# Design review: a minibinder against a ribonuclease P protein

The starting design is a helical, 73-residue minibinder docked against the ribonuclease P protein component from Candidatus Berkelbacteria.

Target sequence: MLKNIHRLRKSREIQRVFQKGKQTRSQNFIIRYLPSRNQVSRFAFVVGTKVDKRATRRNALKRQMREVVRKNLEKVPAGFDIIIIGNKIPNWPIEQKKIVDELGKLLLSLH

Starting binder sequence: SEEEEMREIFQRAAKAAGNPEEVFELLAMMAKKFGPKKLLRFGASYFETNKVSEEVAMLFDVFMDEAEEEEEE

Structure prediction before any mutation:
Amino acid sequence: MLKNIHRLRKSREIQRVFQKGKQTRSQNFIIRYLPSRNQVSRFAFVVGTKVDKRATRRNALKRQMREVVRKNLEKVPAGFDIIIIGNKIPNWPIEQKKIVDELGKLLLSLH
Amino acid sequence: SEEEEMREIFQRAAKAAGNPEEVFELLAMMAKKFGPKKLLRFGASYFETNKVSEEVAMLFDVFMDEAEEEEEE
Repeated sequence: MLKNIHRLRKSREIQRVFQKGKQTRSQNFIIRYLPSRNQVSRFAFVVGTKVDKRATRRNALKRQMREVVRKNLEKVPAGFDIIIIGNKIPNWPIEQKKIVDELGKLLLSLH
Repeated sequence: SEEEEMREIFQRAAKAAGNPEEVFELLAMMAKKFGPKKLLRFGASYFETNKVSEEVAMLFDVFMDEAEEEEEE
């Protein structure tokens, strides 16, 4: 469970990450990120509508993405506002190990 | 018509890709006037038939994700 202090929710702050932030990507994920004045990093999780039209399936992937962040939180660089976008999703069943490896590597490389 | 109005606003949003605030304002105006369900359906159709930048597509997905969360709360 990801604590409230790590949640990026305000539309204006999300807009700022898009306007001024950097981007990195992998096969299945895009990360937009921007240094912030906060000492802890904050995250927004998005799954594109092209990935699946069903909201329940998109929400299931978002939960998996949040779990990856929660488990790696101490290793993620501090002080960033981060938007994680699921761009292409494997078919069911979704292998958590592939999500962990791919997304975890991206998160540990932010600078 | 409703469709023509939404198409015109999406064209403006596509031109505003470098200004996320303007894109979100246009999407919010459409969501308020037409409802988030019509916006999602029209946007999905628009992106299939028109080439838009990856930036605009991502902003749309972020906006719709926020709108879905607000409805659930």

Every structure and outcome here is computed, and none comes from measurement.

Binder helix 4 makes most of the interface. Its M58, L59 and V62 cover a hydrophobic patch formed by target F18, I30, V46 and I85, while D61 packs on target G48 and hydrogen-bonds to T49. Around them, acidic residues form salt bridges with the target: E54 with R25, E55 with R32, E68 with R58, and D65 and E69 with K62. From helix 2, P20 rests on target Q15, F18 and Q19, and F24 on Q15.

Each variant is built on and compared with the incumbent, the best design so far. All mutations are in the binder.

## 1. M58L

The M58L mutant should bind the target more tightly than the starting design. Leucine keeps methionine's packing on target F18, I30 and I85 and adds N87. Its branched, less flexible side chain may fill this patch at a smaller entropic cost. M58L is carried forward.

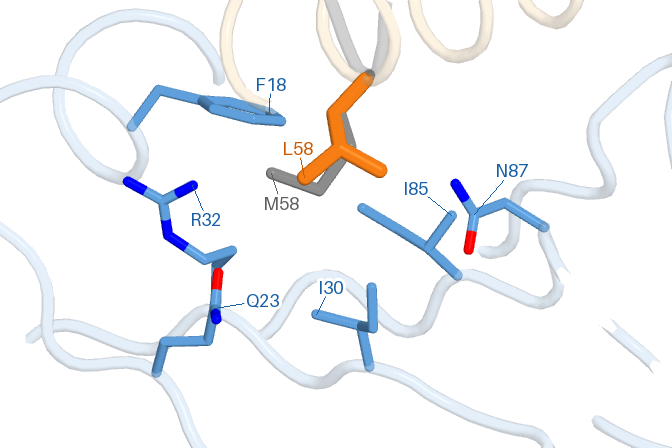
M58L near target F18, I30, I85 and N87, with the old side chain gray, the new one orange and target residues blue. Only one of the repeated predictions is pictured each time, with dashes for its possible hydrogen bonds; a bond that most other predictions lack is treated as absent in the text.

## 2. L59Y

With L59Y in place, predicted binding is weaker than the incumbent's. Tyrosine packs on target F18, as leucine does. Elsewhere, binder E48 gains a salt bridge with target K53 and binder E66 meets target I14, but binder E55 loses target R32. The bulky ring may shift the helix unfavorably, and leucine stays.

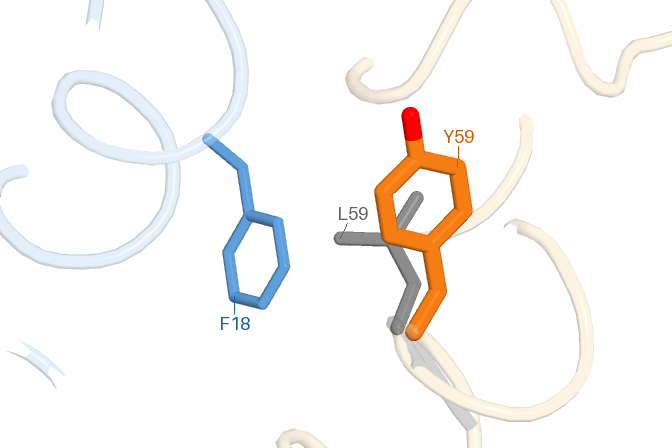
L59Y beside target F18.

## 3. E69D

In the E69D variant, the modelled interaction is essentially preserved. Aspartate retains this helix 4 residue's salt bridge with target K62, suggesting that the flexible lysine accommodates a shorter acid. The incumbent keeps E69.

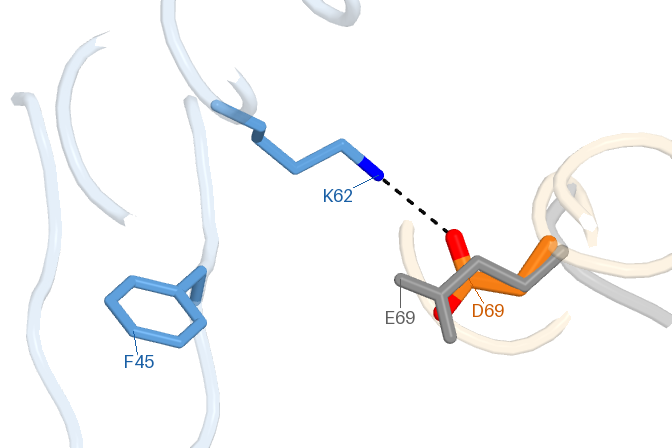
E69D with target F45 and K62.

## 4. L58S

The predicted change in binding for L58S is a large decrease. The variant has no reliable docked position. Small, polar serine probably cannot replace leucine's cover of target F18, I30 and I85, so L58 remains.

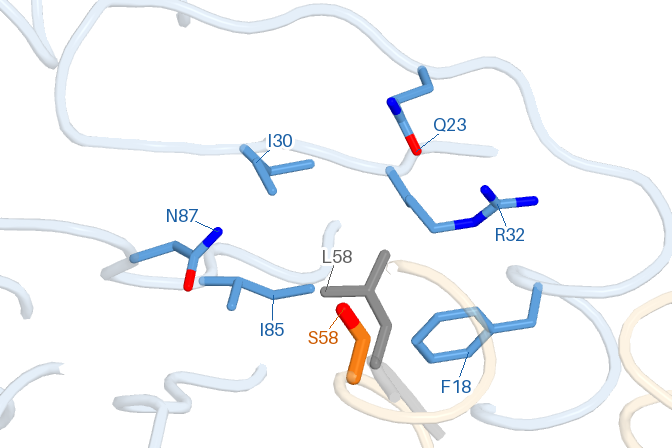
L58S with target F18, I30, I85 and N87.

## 5. A57T and E66W

With A57T and E66W, expected binding goes up. Both lie in helix 4, but position 57 makes no steady target contact as either residue. At 66, glutamate's hydrogen bond to target S11 gives way to tryptophan packing on S11 and hydrogen-bonding to the R9 backbone. Binder V62 also gains target I85, and binder E69 a salt bridge with target R66.

The indole, offering both a broad surface and a hydrogen-bond donor, is the likelier contributor, though neither mutation is tested alone. Both are carried forward.

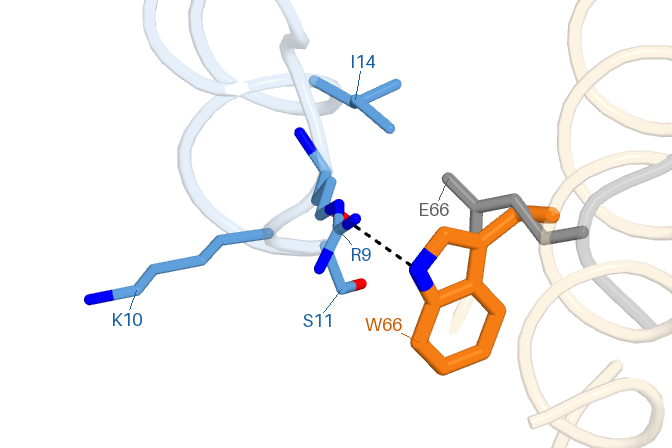
E66W with target R9, K10, S11 and I14.

## 6. E21W and D61T

E21W and D61T together shift predicted binding sharply for the worse. In helix 2, E21 only grazes target Q15, whereas tryptophan spreads over R12, Q15, R16 and Q19 and hydrogen-bonds to Q19. Position 61 trades packing on target G48 for packing and a hydrogen bond with N87.

Meanwhile, binder P20 loses target Q15, and binder E69 loses target R66. The new contacts may come at the expense of the overall fit, or removing acids may hurt against this basic target. The pair is dropped without either mutation being isolated.

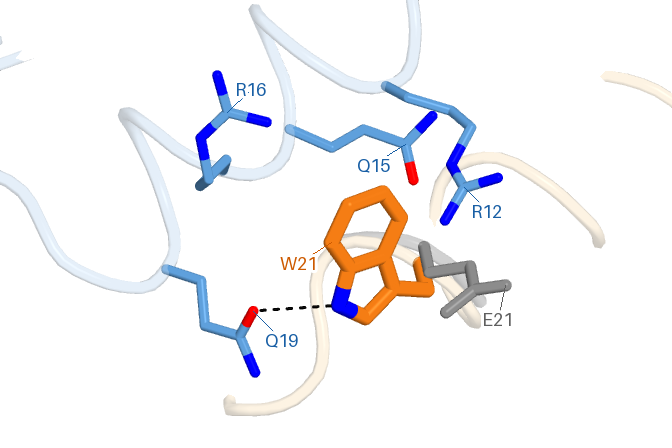
E21W with target R12, Q15, R16 and Q19.

## 7. V62A

The V62A mutant should bind more strongly than the incumbent. Valine packs on target F18, V46 and I85, while alanine touches only F18, and binder D65 gains a hydrogen bond to the target V47 backbone. The smaller residue may let helix 4 settle closer, and alanine also favors helices more than valine does. V62A joins the incumbent.

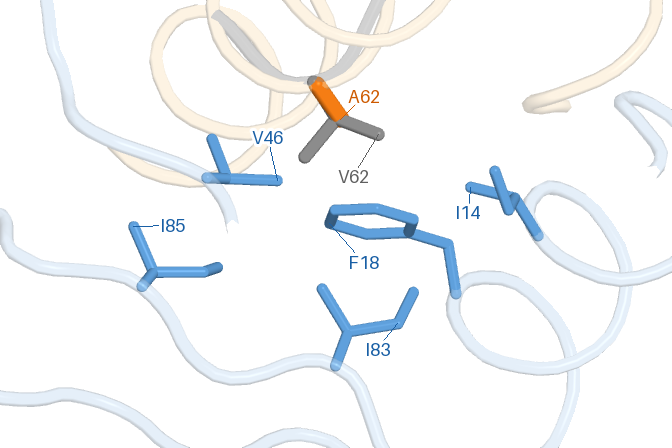
V62A with target I14, F18, V46 and I85.

## 8. L59M

With L59M in place, computed binding is about the same. Methionine keeps the contact with target F18, and binder F24 picks up target I14. A flexible aliphatic chain seems an adequate substitute for leucine, but L59 stays.

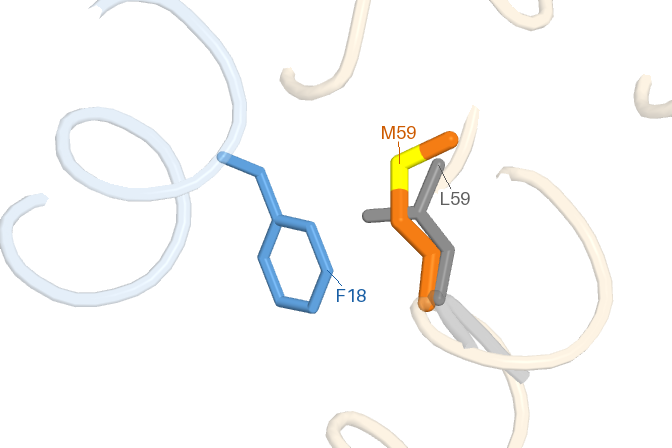
L59M beside target F18.

## 9. P20L and L58M

In the P20L and L58M variant, the predicted interaction is greatly weakened. Its placement on the target is uncertain. L58M reverses an earlier gain, but methionine supports docking in the starting design. Suspicion therefore leans toward losing the compact proline against target Q15, F18 and Q19. Neither mutation is kept.

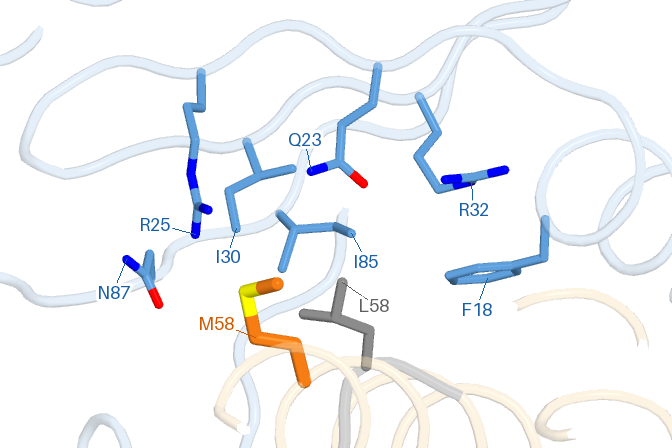
L58M with target F18, I30, R32 and I85.

## 10. L59V

For L59V, the expected change in binding is a decrease. Valine still packs on target F18, so the contacts do not explain the loss. Taken with tyrosine and methionine, it suggests a preference for a medium-sized, helix-friendly side chain. Leucine remains.

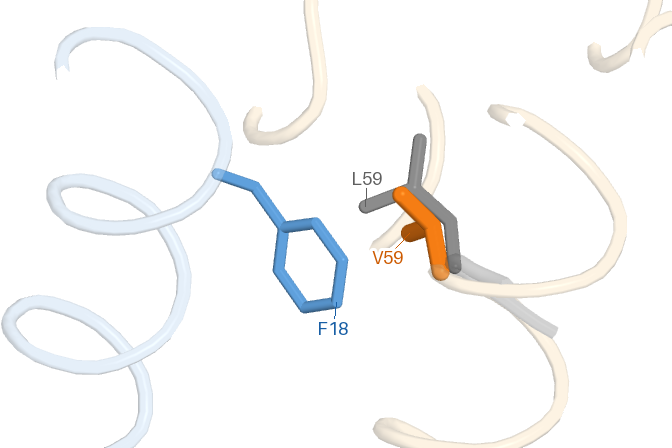
L59V beside target F18.

## 11. L59I and E68K

With L59I and E68K, predicted binding falls steeply. No dependable complex emerges. Isoleucine brings valine's β-branching to the position facing target F18, and lysine puts a positive charge where helix 4 pairs with target R58. Either could hurt, and both are discarded.

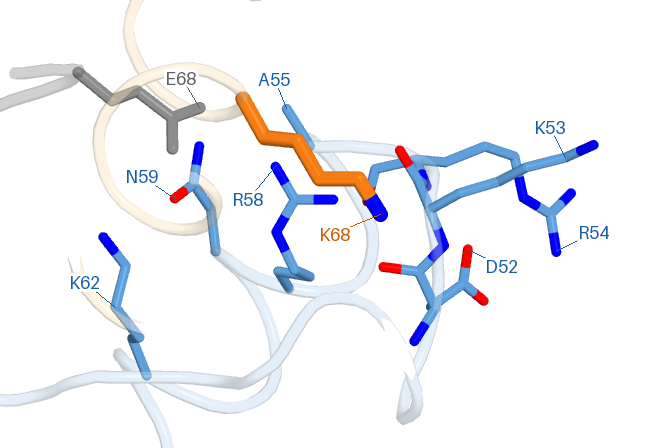
E68K near target R54, R58 and K62, with the variant laid onto the earlier design's pose.

## 12. D65I and E70L

D65I and E70L, placed in the incumbent, move computed binding far downward. The docking becomes unreliable. Isoleucine cannot reproduce D65's salt bridge with target K62 or its hydrogen bond to the V47 backbone, while E70 in helix 4 only brushes target R9. Whether those lost bonds, side-chain shape or reduced negative charge matter is unresolved. The incumbent stands.

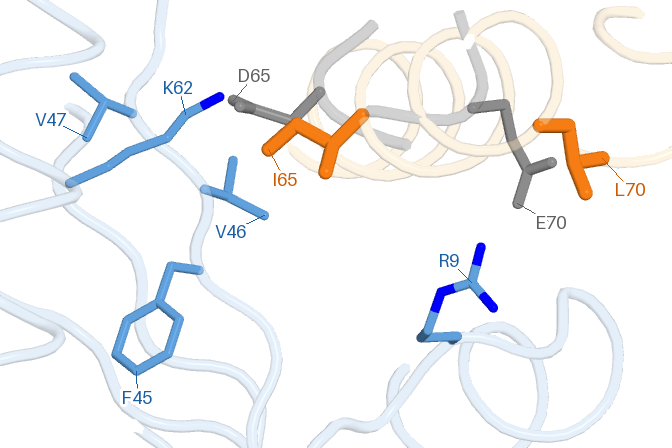
D65I and E70L with target R9, V46, V47 and K62.

## 13. P20L and E69W

The P20L and E69W mutant should bind far more weakly. It finds no convincing position on the target. Tryptophan removes the acid that pairs with target R66, and leucine again replaces the proline on target Q15, F18 and Q19. The repeat strengthens the case against P20L without isolating it. Both mutations are dropped.

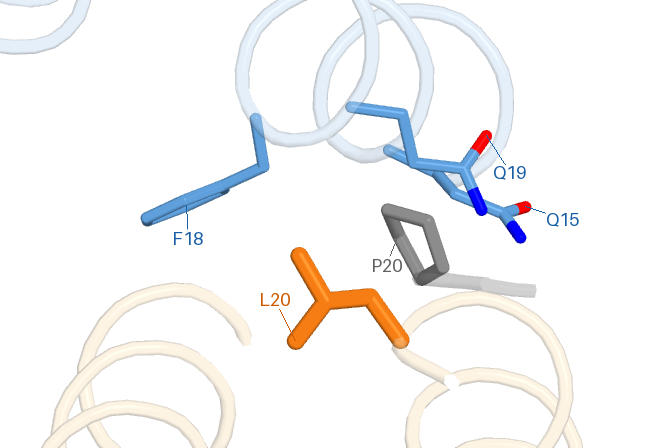
P20L with target Q15, F18 and Q19.

## 14. E21N and D65F

With E21N and D65F in place, modelled binding roughly matches the incumbent's. Asparagine, like glutamate, hardly meets target Q15. Phenylalanine gives up aspartate's bonds to target V47 and K62 and packs on I14, A44, F45 and V46. Binder L58 and D61 also gain contacts with target N87.

Hydrophobic packing may offset the lost polar bonds, so those bonds alone are unlikely to explain variant 12. The incumbent is unchanged.

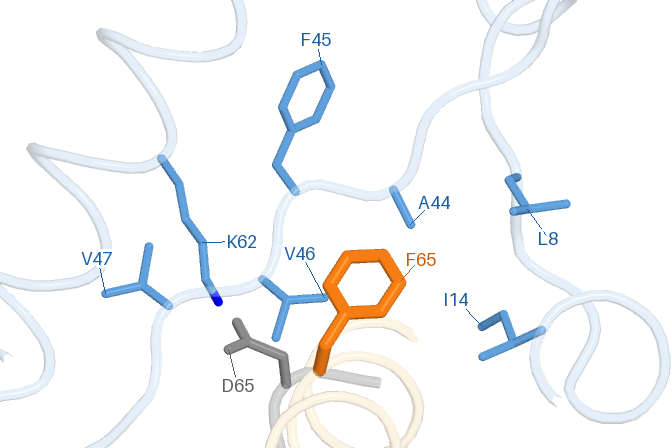
D65F with target I14, A44, F45, V46 and K62.

## 15. E21S

In the E21S variant, the predicted interaction holds about steady. Serine also just skims target Q15, so the charge at 21 appears dispensable. E21 is retained.

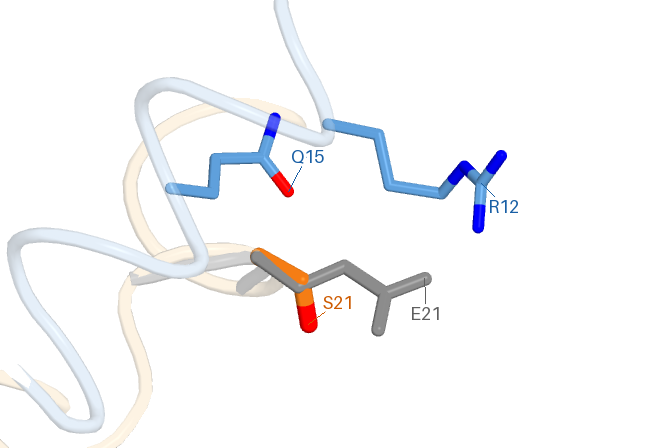
E21S with target R12 and Q15.

## 16. A62S and E68Y

The computed effect of A62S with E68Y is a large drop in binding. The binder's position is no longer well defined. Serine brings a hydroxyl to the hydrophobic surface at target F18, and tyrosine removes the acid facing target R58. Both variants that replace E68 fare badly, though each carries another mutation. Neither change is adopted.

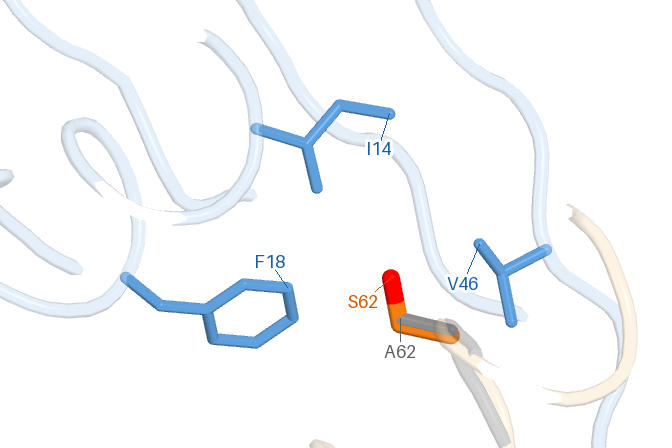
A62S with target I14, F18 and V46.

## 17. D65T and E73Q

With D65T and E73Q, expected binding rises. Threonine keeps packing on target V46 and K62 but loses the K62 salt bridge and the hydrogen bond to V47. At the binder's tail, glutamine gives up a salt bridge with target R9 and scarcely touches it. Binder A62 gains target V46.

Compact threonine may allow closer seating, but the contacts explain the gain only weakly and neither mutation is isolated. Both are carried forward.

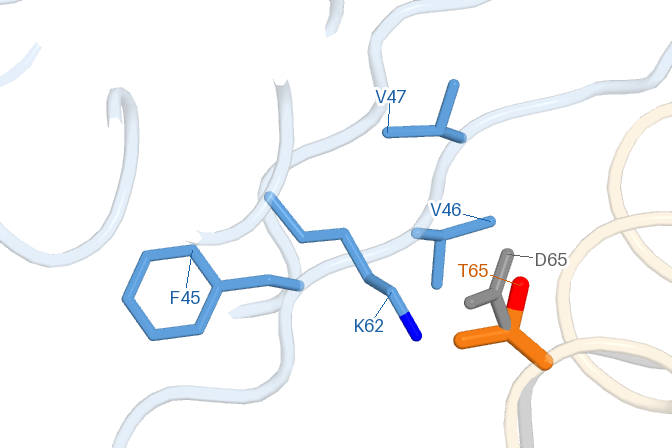
D65T with target F45, V46, V47 and K62.

## The final design

Variant 17 is the best overall, combining A57T, M58L, V62A, D65T, E66W and E73Q. It is predicted to bind far better than the start, with a confidently modelled interface.

Final binder sequence: SEEEEMREIFQRAAKAAGNPEEVFELLAMMAKKFGPKKLLRFGASYFETNKVSEEVTLLFDAFMTWAEEEEEQ

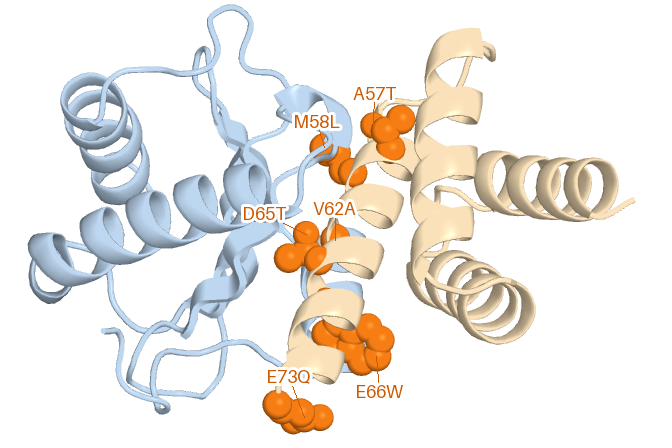
The final complex, with the target pale blue, the binder pale orange and side chains that differ from the start as orange spheres.

## What this target wants

The predictions favor a helix seated closely on target F18, I30, V46 and I85, with leucine at binder 58, leucine or methionine at 59, and alanine at 62. The best design adds threonine at 65 against target V46, tryptophan at 66 against target R9, S11 and I14, and the original P20 on target Q15, F18 and Q19. Position 65 needs no charge, and 21 accepts small polar residues.

The favored rim is acidic, with binder E54, E55, E68 and E69 facing target R25, R32, R58 and K62/R66, respectively.

The predictions argue most directly against serine at 58 and tyrosine or valine at 59. Paired mutations also counsel caution with P20L, E21W, D61T, A62S, D65I and removing the acid at 68 or 69. Extra contacts alone are a poor guide, since predicted binding here can improve when a side chain shrinks.